# Mutating a nanobody against a YhcG N-terminal domain

The target, a bacterial YhcG N-terminal domain-containing protein: MSDKPVSLLIPPEGYADWLGDLKTRIHAAQQRATLAVNRELVLLYWQIGRDILARQAEQGWGAKVIDRLAQDLRRAFPDMKGFSRANLMYMRAFAECFRQPKMRPV

The starting nanobody: EVQLVESGGGLVQPGGSLRLSCAASDYTFGIIAMGWYRQAPGKGREFVAAISSEGITSYADSVKGRFTISRDNSKNTVYLQMNSLRAEDTAVYYCAAFRLLGVIRQYWGQGTQVTVSS

Backbone model:
Amino acid sequence: MSDKPVSLLIPPEGYADWLGDLKTRIHAAQQRATLAVNRELVLLYWQIGRDILARQAEQGWGAKVIDRLAQDLRRAFPDMKGFSRANLMYMRAFAECFRQPKMRPV
Amino acid sequence: EVQLVESGGGLVQPGGSLRLSCAASDYTFGIIAMGWYRQAPGKGREFVAAISSEGITSYADSVKGRFTISRDNSKNTVYLQMNSLRAEDTAVYYCAAFRLLGVIRQYWGQGTQVTVSS
């Protein structure tokens, strides 16, 4: 028999069924983690949108300020994808739909 | 991508009623809100009503008390019941959805015409 350390051409009995179940459990855990992050991001993005709306109404924030905000946030949080200018504008649009202070997490 | 299909538009007399429907058919996981905007000829698109995935509703002041937004049991279809219609309600009505999976994006349907005319 080959002694090659990583070459296991014929899996052990029951391996395929066990692997199928493991893949299912991994997918379920990934979905639960995604939903939890989604709930936190809904509140965060709504709050950012509300802040932008308030600043535009009270202090006259224009497009250049939003561009600067996107740059500063991407610099501060380089691993997050949600801080493009387009996404800040979507956050504002979302918050404009729900102006009530009772916006709840999903 | 999320696909939104509106229906229910038409011609109605002032004081009449219509019910609009919007069905989301693809990639509905992560939708956090759906709603309606409208655009009259020569004007910009304006917000009408929205409903969140938790059932929180919001309305433009111009339609409060006359329009009601609701969702079906599947949460993939929203309805806009429009009562006491006026000539100024004439517009193309667009369904919109907000989807959040890490990033937030807004999606649009193709629109359905509502005409209020005697």
């Amino acid at each position: 028999m080959s002694d090659k350390p990583v070459s296991l051409l014929i899996p052990p009995e029951g391996y395929a069924d066990w692997l199928g179940d493991l893949k299912t459990r991994i997918h379920a855990a990934q979905q639960r983690a995604t939903l939890a992050v989604n709930r936190e991001l809904v509140l965060l993005y709504w709050q950012i949108g509300r802040d932008i709306l308030a600043r535009q109404a009270e202090q006259g924030w224009g497009a250049k300020v939003i561009d600067r905000l996107a740059q500063d946030l991407r610099r501060a949080f380089p691993d997050m994808k949600g801080f493009s200018r387009a996404n800040l504008m979507y956050m504002r649009a979302f918050a404009e739909c729900f102006r009530q202070p009772k916006m709840r997490p999903v | 991508e999320v696909q939104l299909v509106e229906s229910g538009g038409g011609l109605v007399q002032p004081g009449g009623s219509l019910r609009l429907s919007c069905a989301a058919s693809d990639y509905t996981f992560g939708i956090i809100a759906m709603g309606w905007y409208r655009q009259a000829p020569g004007k910009g698109r304006e917000f009408v009503a929205a409903i969140s995935s938790e059932g929180i509703t919001s309305y433009a002041d111009s339609v409060k008390g006359r329009f009601t937004i609701s969702r079906d049991n599947s949460k993939n279809t929203v309805y806009l019941q429009m009562n006491s219609l006026r000539a100024e309600d004439t517009a193309v009505y667009y369904c919109a959805a907000f989807r959040l999976l890490g990033v937030i994006r807004q999606y649009w349907g193709q629109g359905t015409q509502v005409t209020v005319s005697s």

The site combines target helices, including Val42, Tyr45, Tyr90, Phe94 and Cys97, with loops bearing Lys81 and Phe98. All structures and outcomes here are computed predictions, judged at the interface, and none is measured.

Numbering is sequential along each chain, without an antibody scheme. Mutated residues are the binder's, and those they touch are the target's. Each mutant is compared with the reference, the best design so far.

## Phe98→Leu/Val103→Ala

In CDR3, binder Phe98 rests on target Ala93, Phe94 and Cys97, and Val103 on Lys81. Is this mutant predicted to bind more strongly than the reference?

No, far more weakly. No reliable pose emerges. Both side chains shrink, which may leave the interface underfilled.

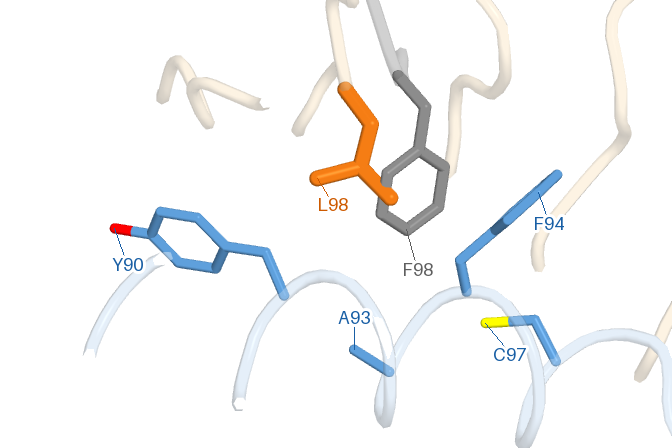
Phe98→Leu beside target Tyr90, Ala93, Phe94 and Cys97, with the old side chain gray, the new one orange and target residues blue. In every panel, a dashed line is a polar contact in that particular model; the discussion ignores those that don't recur across predictions.

## Ala50→Arg/Gly102→Val

Ala50 in CDR2 touches target Phe98, and the Gly102 backbone hydrogen-bonds to Tyr45. What do these mutations do to the modelled complex's strength?

They weaken it greatly, leaving the pose uncertain. Arginine may crowd a hydrophobic contact, and valine may restrict the loop.

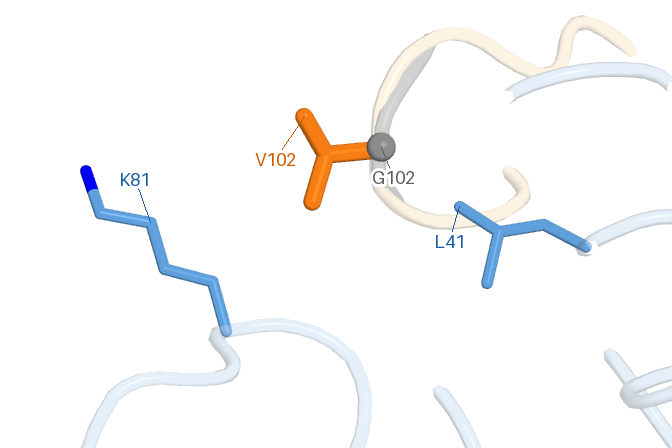
Gly102→Val, laid onto the reference pose, near target Leu41 and Lys81.

## Glu54→Gly/Ser58→Gly/Arg99→Gln/Ile104→Leu

Glu54 and Arg99 lack steady contacts. Ser58 hydrogen-bonds to the target's Cys97 backbone and touches Phe98. Ile104 packs against Tyr45, Tyr90 and Phe94, its backbone bonding to Asn87. Which way would predicted binding move?

Upward, most likely, and this mutant becomes the reference. Leu104 keeps those contacts and adds Met91. Gly58 gives up its hydrogen bond, Gly54 grazes Pro105, and Gln99 stays free. Elsewhere, binder Ala50 reaches Cys97 and Ser52 bonds to the Pro105 backbone, while Phe29 leaves Leu35 and Gly102 loses its Tyr45 bond. Better hydrophobic fit may outweigh the losses, though no mutation is isolated.

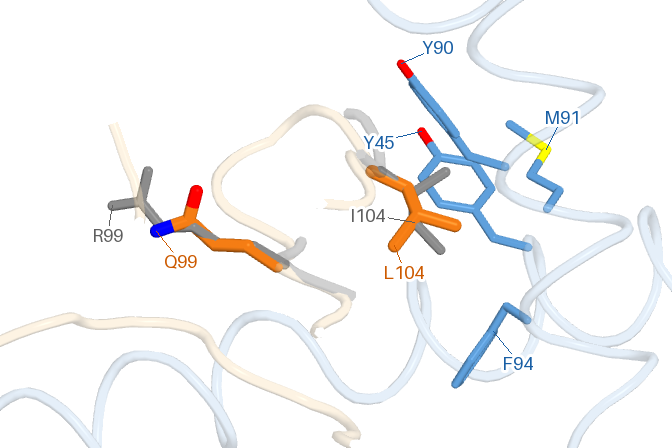
Ile104→Leu and Arg99→Gln with target Tyr45, Tyr90, Met91 and Phe94, the earlier binder laid onto the mutant's pose.

## Ser52→Phe/Ile56→Thr

Ser52 touches target Phe98 and Pro105, hydrogen-bonding to the latter's backbone, and Ile56 lies against Met103 and Pro105. Is the mutant a stronger or weaker binder in the prediction?

Weaker. Phe52 spreads across Val42, Phe94, Phe98, Pro101 and Met103, and binder Gly102 regains its Tyr45 bond, but Thr56 makes only glancing contacts. Both positions lose Pro105, so the ring may displace the target's tail.

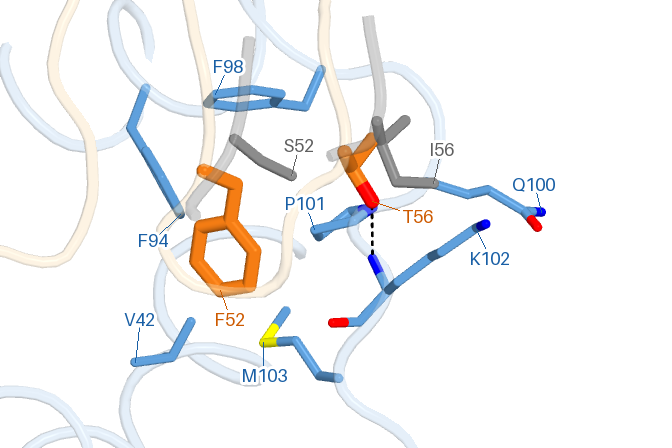
Ser52→Phe and Ile56→Thr among target Val42, Phe94, Phe98, Pro101 and Met103.

## Gly30→Gln/Gly102→Lys

The Gly30 backbone in CDR1 bonds to target Gln31, while Gly102 skims Leu41, Tyr45 and Lys81. Would you expect these mutations to help engagement?

No, they should hinder it. Gln30 bonds to Asn38 instead, and Lys102 only brushes Leu41 and Tyr45. Lost glycine flexibility or repulsion from target Lys81 could be responsible.

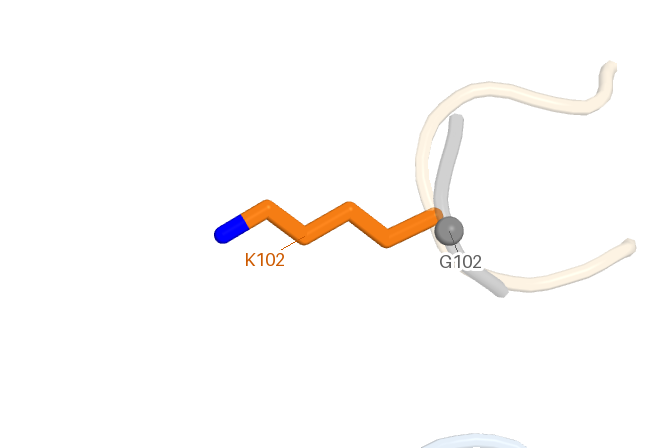
Gly102→Lys, with no target residue close enough to draw.

## Tyr27→Asn/Ser52→Val/Phe98→Ile/Leu104→Ser

Tyr27 touches target Lys23, and Ser52 holds Phe98 and Pro105. Binder Phe98 and Leu104 cover the helical face around Phe94. Is this mutant predicted to beat the reference?

No, it is much weaker and cannot be placed with confidence. Removing rings, leucine's bulk and serine's hydroxyl probably strips away too much together.

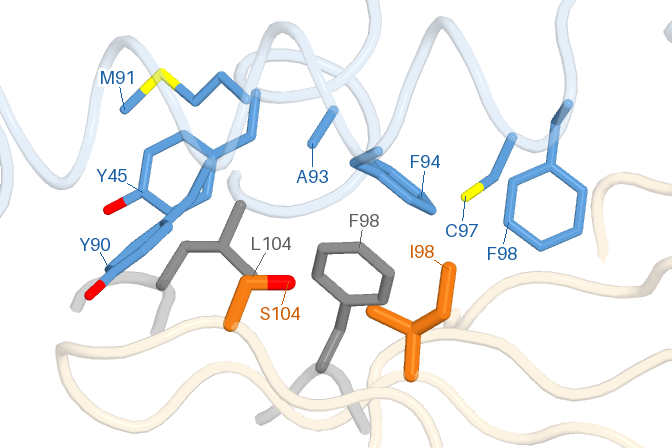
Phe98→Ile and Leu104→Ser facing target Tyr45, Tyr90, Met91, Phe94 and Cys97.

## Phe29→Gln/Gly58→Trp

Phe29 leans on target His27 and Gln30, and Gly58 just reaches Cys97 and Phe98. What happens to the predicted strength of the complex?

It falls sharply, with no dependable pose. Tryptophan may not fit where glycine approaches the target, though Gln29 could contribute.

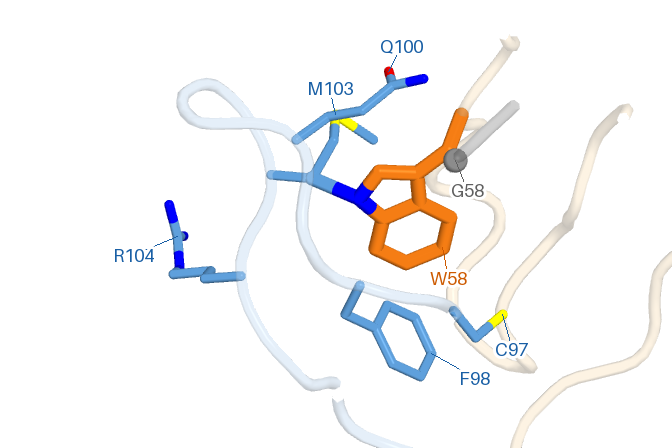
Gly58→Trp near target Cys97, Phe98, Gln100, Met103 and Arg104.

## Leu101→Val/Leu104→Phe

Leu101 grazes target Thr34, while Leu104 nestles among Tyr45, Tyr90, Met91 and Phe94. If the reference acquires both mutations, where would computed binding go?

Downward, most likely. Phe104 keeps those partners and also packs against Asn87, but Val101 loses touch. Binder Leu100 stops packing against Asn38 and Val103 against Gly82, suggesting that the larger ring nudges CDR3 aside.

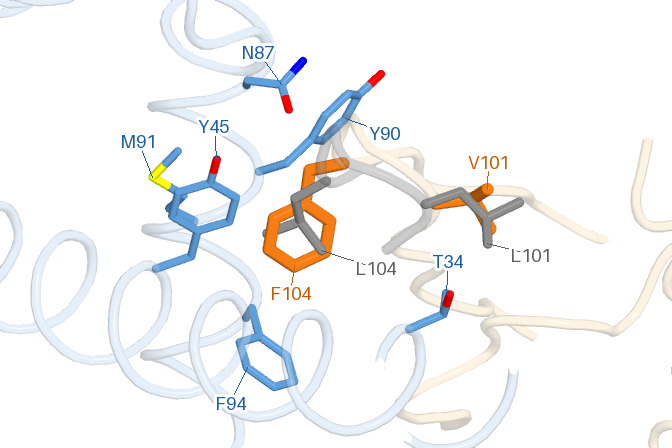
Leu104→Phe and Leu101→Val with target Thr34, Tyr45, Asn87, Tyr90, Met91 and Phe94.

## Ile31→Leu/Thr57→Pro/Phe98→Val/Leu104→Tyr

The Ile31 backbone bonds to target Gln31, and Thr57 brushes Phe98 and Met103. Binder Phe98 and Leu104 share target Phe94. Is predicted binding stronger or weaker?

Far weaker, and the pose is unresolved. Valine may underfill one spot while tyrosine crowds the other, and proline could distort CDR2.

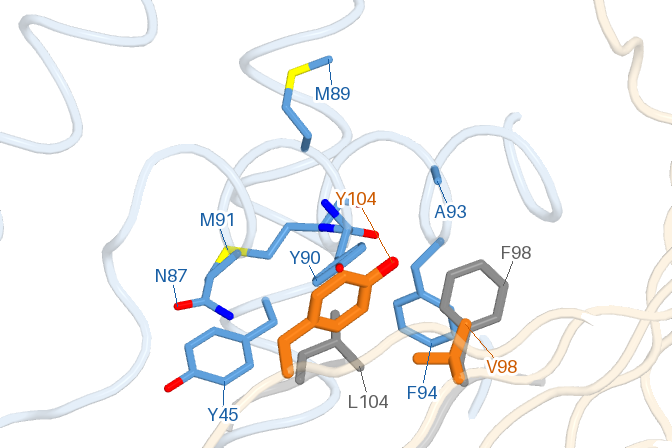
Leu104→Tyr and Phe98→Val, laid onto the reference pose, by target Tyr45, Tyr90, Met91 and Phe94.

## Phe29→Ser/Gln106→Leu

Phe29 contacts target His27 and Gln30, and Gln106 lies against Tyr90. Would you expect this pair to help engagement?

Yes, it should help, and the mutant becomes the reference. Ser29 has no steady partner, so the old ring's contacts appear dispensable. Leu106 stays on Tyr90, whose ring may suit a less polar neighbor, though either mutation could explain the gain.

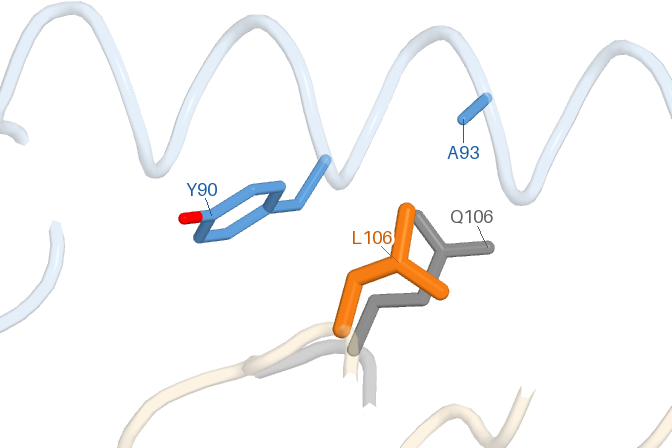
Gln106→Leu beside target Tyr90 and Ala93.

## Ala33→Glu/Phe98→Trp

Ala33 touches target Phe98, while binder Phe98 covers Ala93, Phe94 and Cys97. Does the prediction make this mutant stronger than the reference?

No, far weaker, without a trustworthy pose. Glutamate may bury a charge, and tryptophan, although aromatic, may be too large.

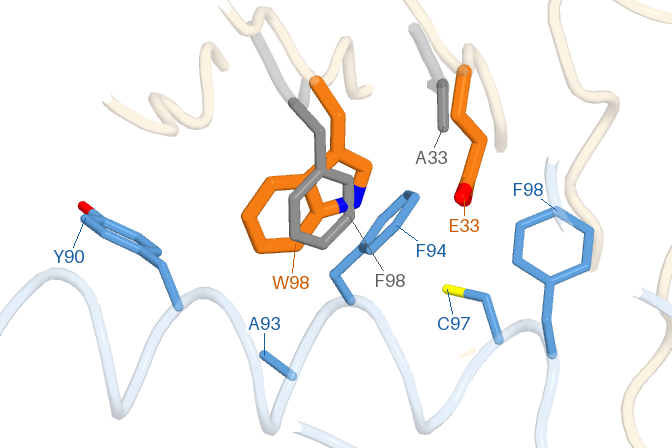
Phe98→Trp and Ala33→Glu near target Ala93, Phe94, Cys97 and Phe98.

## Ile56→Glu/Phe98→Thr/Val103→Tyr/Arg105→Met

Ile56 skims target Phe98, and Arg105 skims Tyr90. Binder Phe98 sits on the Ala93–Cys97 stretch, and Val103 on Lys81 and Gly82. What does this set do to modelled strength?

It weakens the complex severely, and no convincing arrangement appears. Losing binder Phe98 is a recurring suspect, but the other mutations cloud the cause.

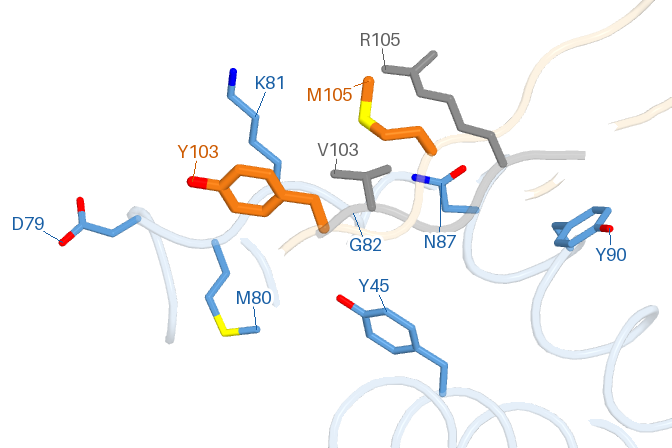
Val103→Tyr and Arg105→Met near target Lys81, Gly82, Asn87 and Tyr90.

## Gly54→Asp/Gly58→Ser/Leu104→Ile/Leu106→Met

Gly54 is free, and Gly58 grazes target Cys97 and Phe98. Leu104 meets Tyr45, Tyr90 and Met91, and Leu106 meets Tyr90. In which direction would predicted binding move?

Downward, most likely. Ser58 recovers its bond to Cys97, Met106 adds Ala93, and Asp54 finds no steady partner. Ile104 trades Tyr90 for Phe94. This largely undoes earlier mutations, again suggesting that hydrophobic fit matters more than the serine's hydrogen bond.

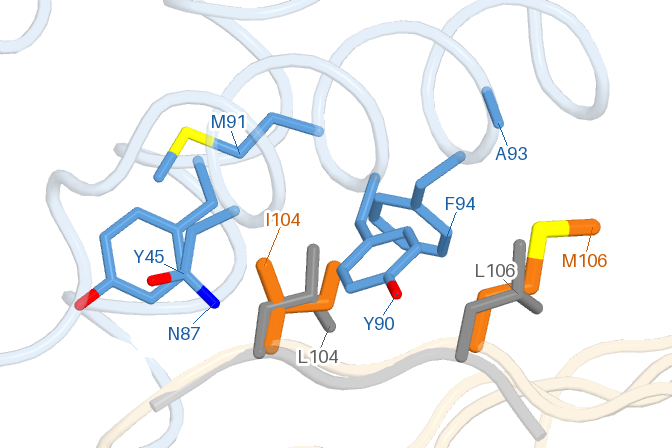
Leu104→Ile and Leu106→Met with target Tyr45, Tyr90, Met91, Ala93 and Phe94.

## Gly102→Trp/Val103→Ser

In this reference, the Gly102 backbone bonds to target Tyr45, and Val103 rests on Lys81 and Gly82. Is the mutant's computed binding stronger or weaker?

Weaker. Trp102 loses the bond and merely brushes Tyr45 and Lys81, while Ser103 skims Gly82 and Asn87. The loop probably sits closer with a flexible glycine and a nonpolar valine.

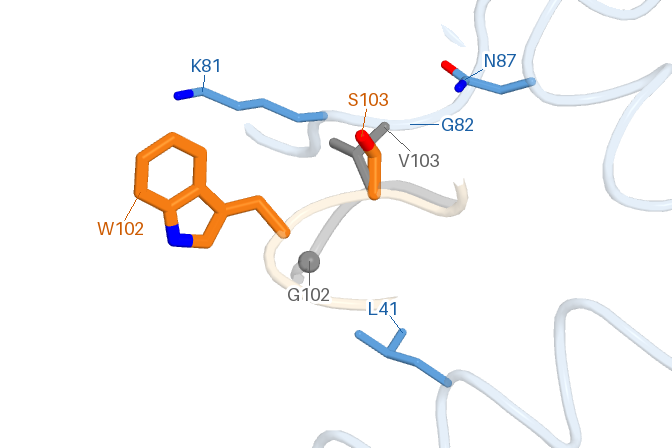
Val103→Ser and Gly102→Trp near target Leu41, Lys81, Gly82 and Asn87.

## Ala33→Gly/Gly58→His/Phe98→Arg/Leu104→Ile

Ala33 and Gly58 border target Phe98. Binder Phe98 covers Ala93, Phe94 and Cys97, and Leu104 touches Tyr45, Tyr90 and Met91. Would you expect these mutations to aid engagement?

No, they should hinder it greatly, and the placement is unreliable. Arginine brings charge to a nonpolar patch, and histidine may crowd position 58.

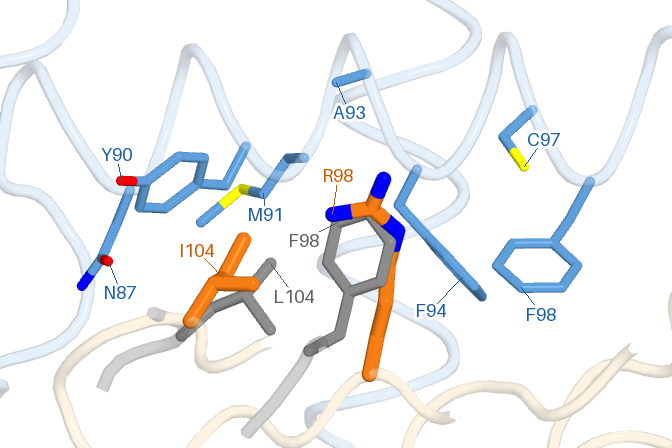
Leu104→Ile and Phe98→Arg facing target Tyr90, Met91, Ala93, Phe94 and Cys97.

## Ser52→Phe/Gly102→Glu

Ser52 touches target Phe98, and the Gly102 backbone bonds to Tyr45. Is this mutant predicted to bind more strongly?

No, more weakly. Phe52 reaches Val42, Phe94 and Phe98, and Glu102 swaps the backbone bond for a salt bridge with Lys81. Binder Tyr37 gains Cys97, and binder Asp61 pairs with target Arg99. These additions do not explain the decline. Since mutants with either charge at 102 fare worse, losing glycine may matter more than charge.

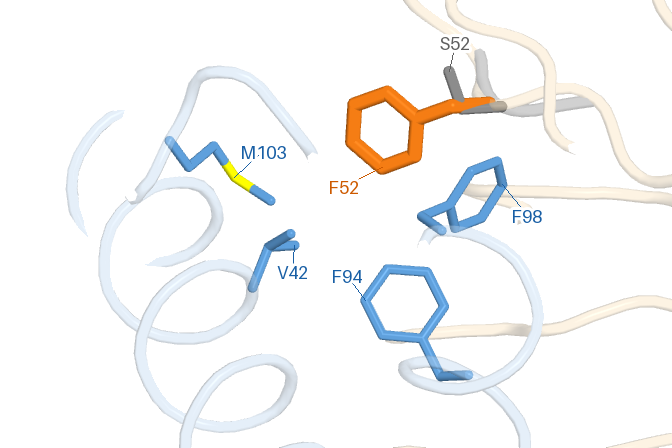
Ser52→Phe among target Val42, Phe94, Phe98 and Met103.

## Ile32→Val/Leu106→Arg

Ile32 packs against target Val42 and Phe94, and Leu106 against Tyr90. What do these mutations do to the modelled complex?

They strengthen it, making this mutant the reference. Both residues keep their partners, while binder Ile56 gains Pro105, Leu104 regains Phe94 and Arg105 settles on Tyr90. The smaller valine may allow closer seating, and arginine can lie along an aromatic ring, but their effects cannot be separated.

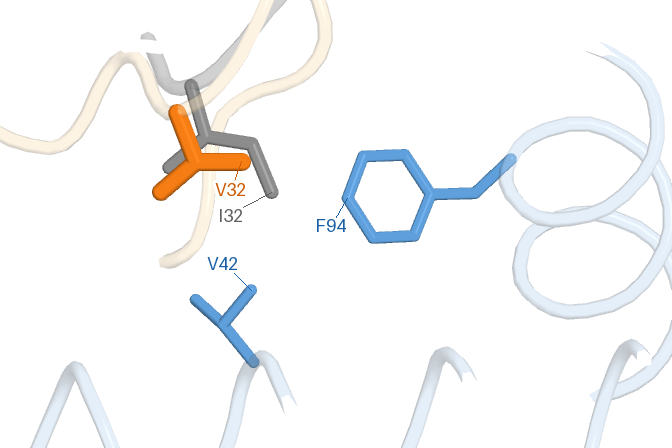
Ile32→Val beside target Val42 and Phe94.

## Ser52→Gly/Gly54→Arg/Thr57→Leu/Phe98→Glu

Ser52 contacts target Phe98 and Pro105, Gly54 grazes Val106, and Thr57 skims Phe98 and Met103. Binder Phe98 still covers Ala93, Phe94 and Cys97. Where would these mutations take predicted binding?

Far downward, most likely, with no settled pose. Burying glutamate against a hydrophobic helix is a plausible cause, alongside the altered CDR2.

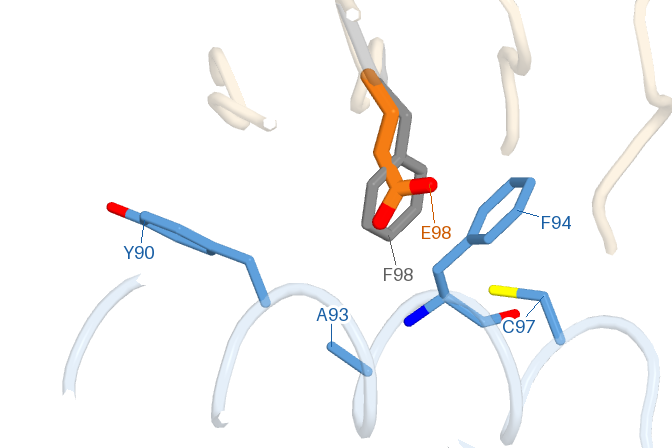
Phe98→Glu, laid onto the reference pose, by target Tyr90, Ala93, Phe94 and Cys97.

## Ala50→Gln/Ser52→Leu/Gly54→Trp/Thr57→Val

Ala50 sits against target Cys97 and Phe98, and Ser52 against Phe98 and Pro105. Gly54 and Thr57 lightly touch the target's tail. Is the mutant expected to be stronger or weaker?

Much weaker, and its position is uncertain. Enlarging residues 50, 52 and 54 together probably leaves too little room for that tail.

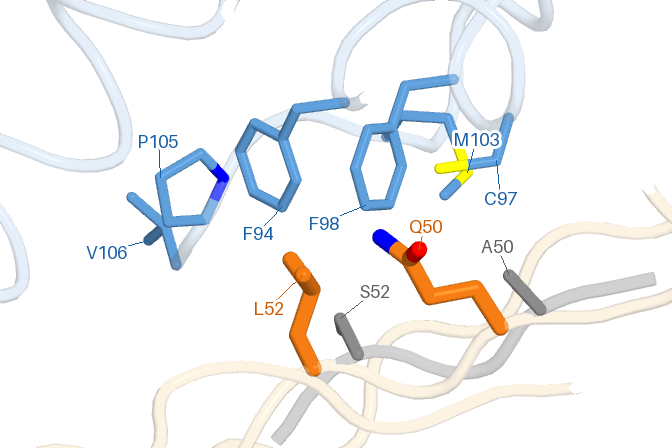
Ser52→Leu and Ala50→Gln near target Phe94, Cys97, Phe98, Met103 and Pro105.

## The resulting design and what the target favors

The best design overall is the Ile32→Val/Leu106→Arg mutant: EVQLVESGGGLVQPGGSLRLSCAASDYTSGIVAMGWYRQAPGKGREFVAAISSGGITGYADSVKGRFTISRDNSKNTVYLQMNSLRAEDTAVYYCAAFQLLGVLRRYWGQGTQVTVSS

Relative to the start, it carries Phe29→Ser/Ile32→Val/Glu54→Gly/Ser58→Gly/Arg99→Gln/Ile104→Leu/Gln106→Arg. Its predicted binding is far better, with moderate confidence in the interface.

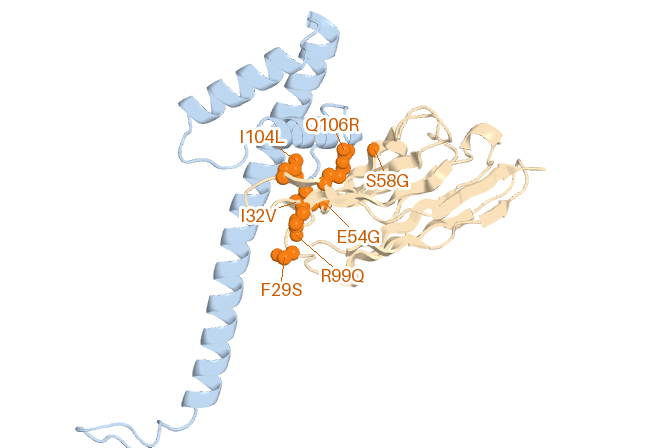
The final complex, target pale blue and binder pale orange, with side chains that differ from the start as orange spheres.

Mutations always came in groups, so these preferences are inferred. The predictions favor a closely fitted hydrophobic core in CDR3: binder Phe98 on target Ala93, Phe94 and Cys97, Leu100 on Leu41, Val42 and Tyr45, and Leu104 among Tyr45, Tyr90, Met91 and Phe94. Every mutant replacing binder Phe98 fares far worse.

Around that core, they favor binder Val32 against target Val42 and Phe94, framework Phe47 on Cys97, Val103 on Lys81 and Gly82, and Arg105 and Arg106 along Tyr90. Small binder residues, Ala33, Ala50, Ser52 and Gly58, leave room for target Phe98 and the tail, where binder Ile56 meets Met103 and Pro105.

The predictions argue against bulk or charge at those small positions, rings at binder position 104, and replacing Gly102. An extra hydrogen bond or salt bridge does not appear to make up for a poorer fit.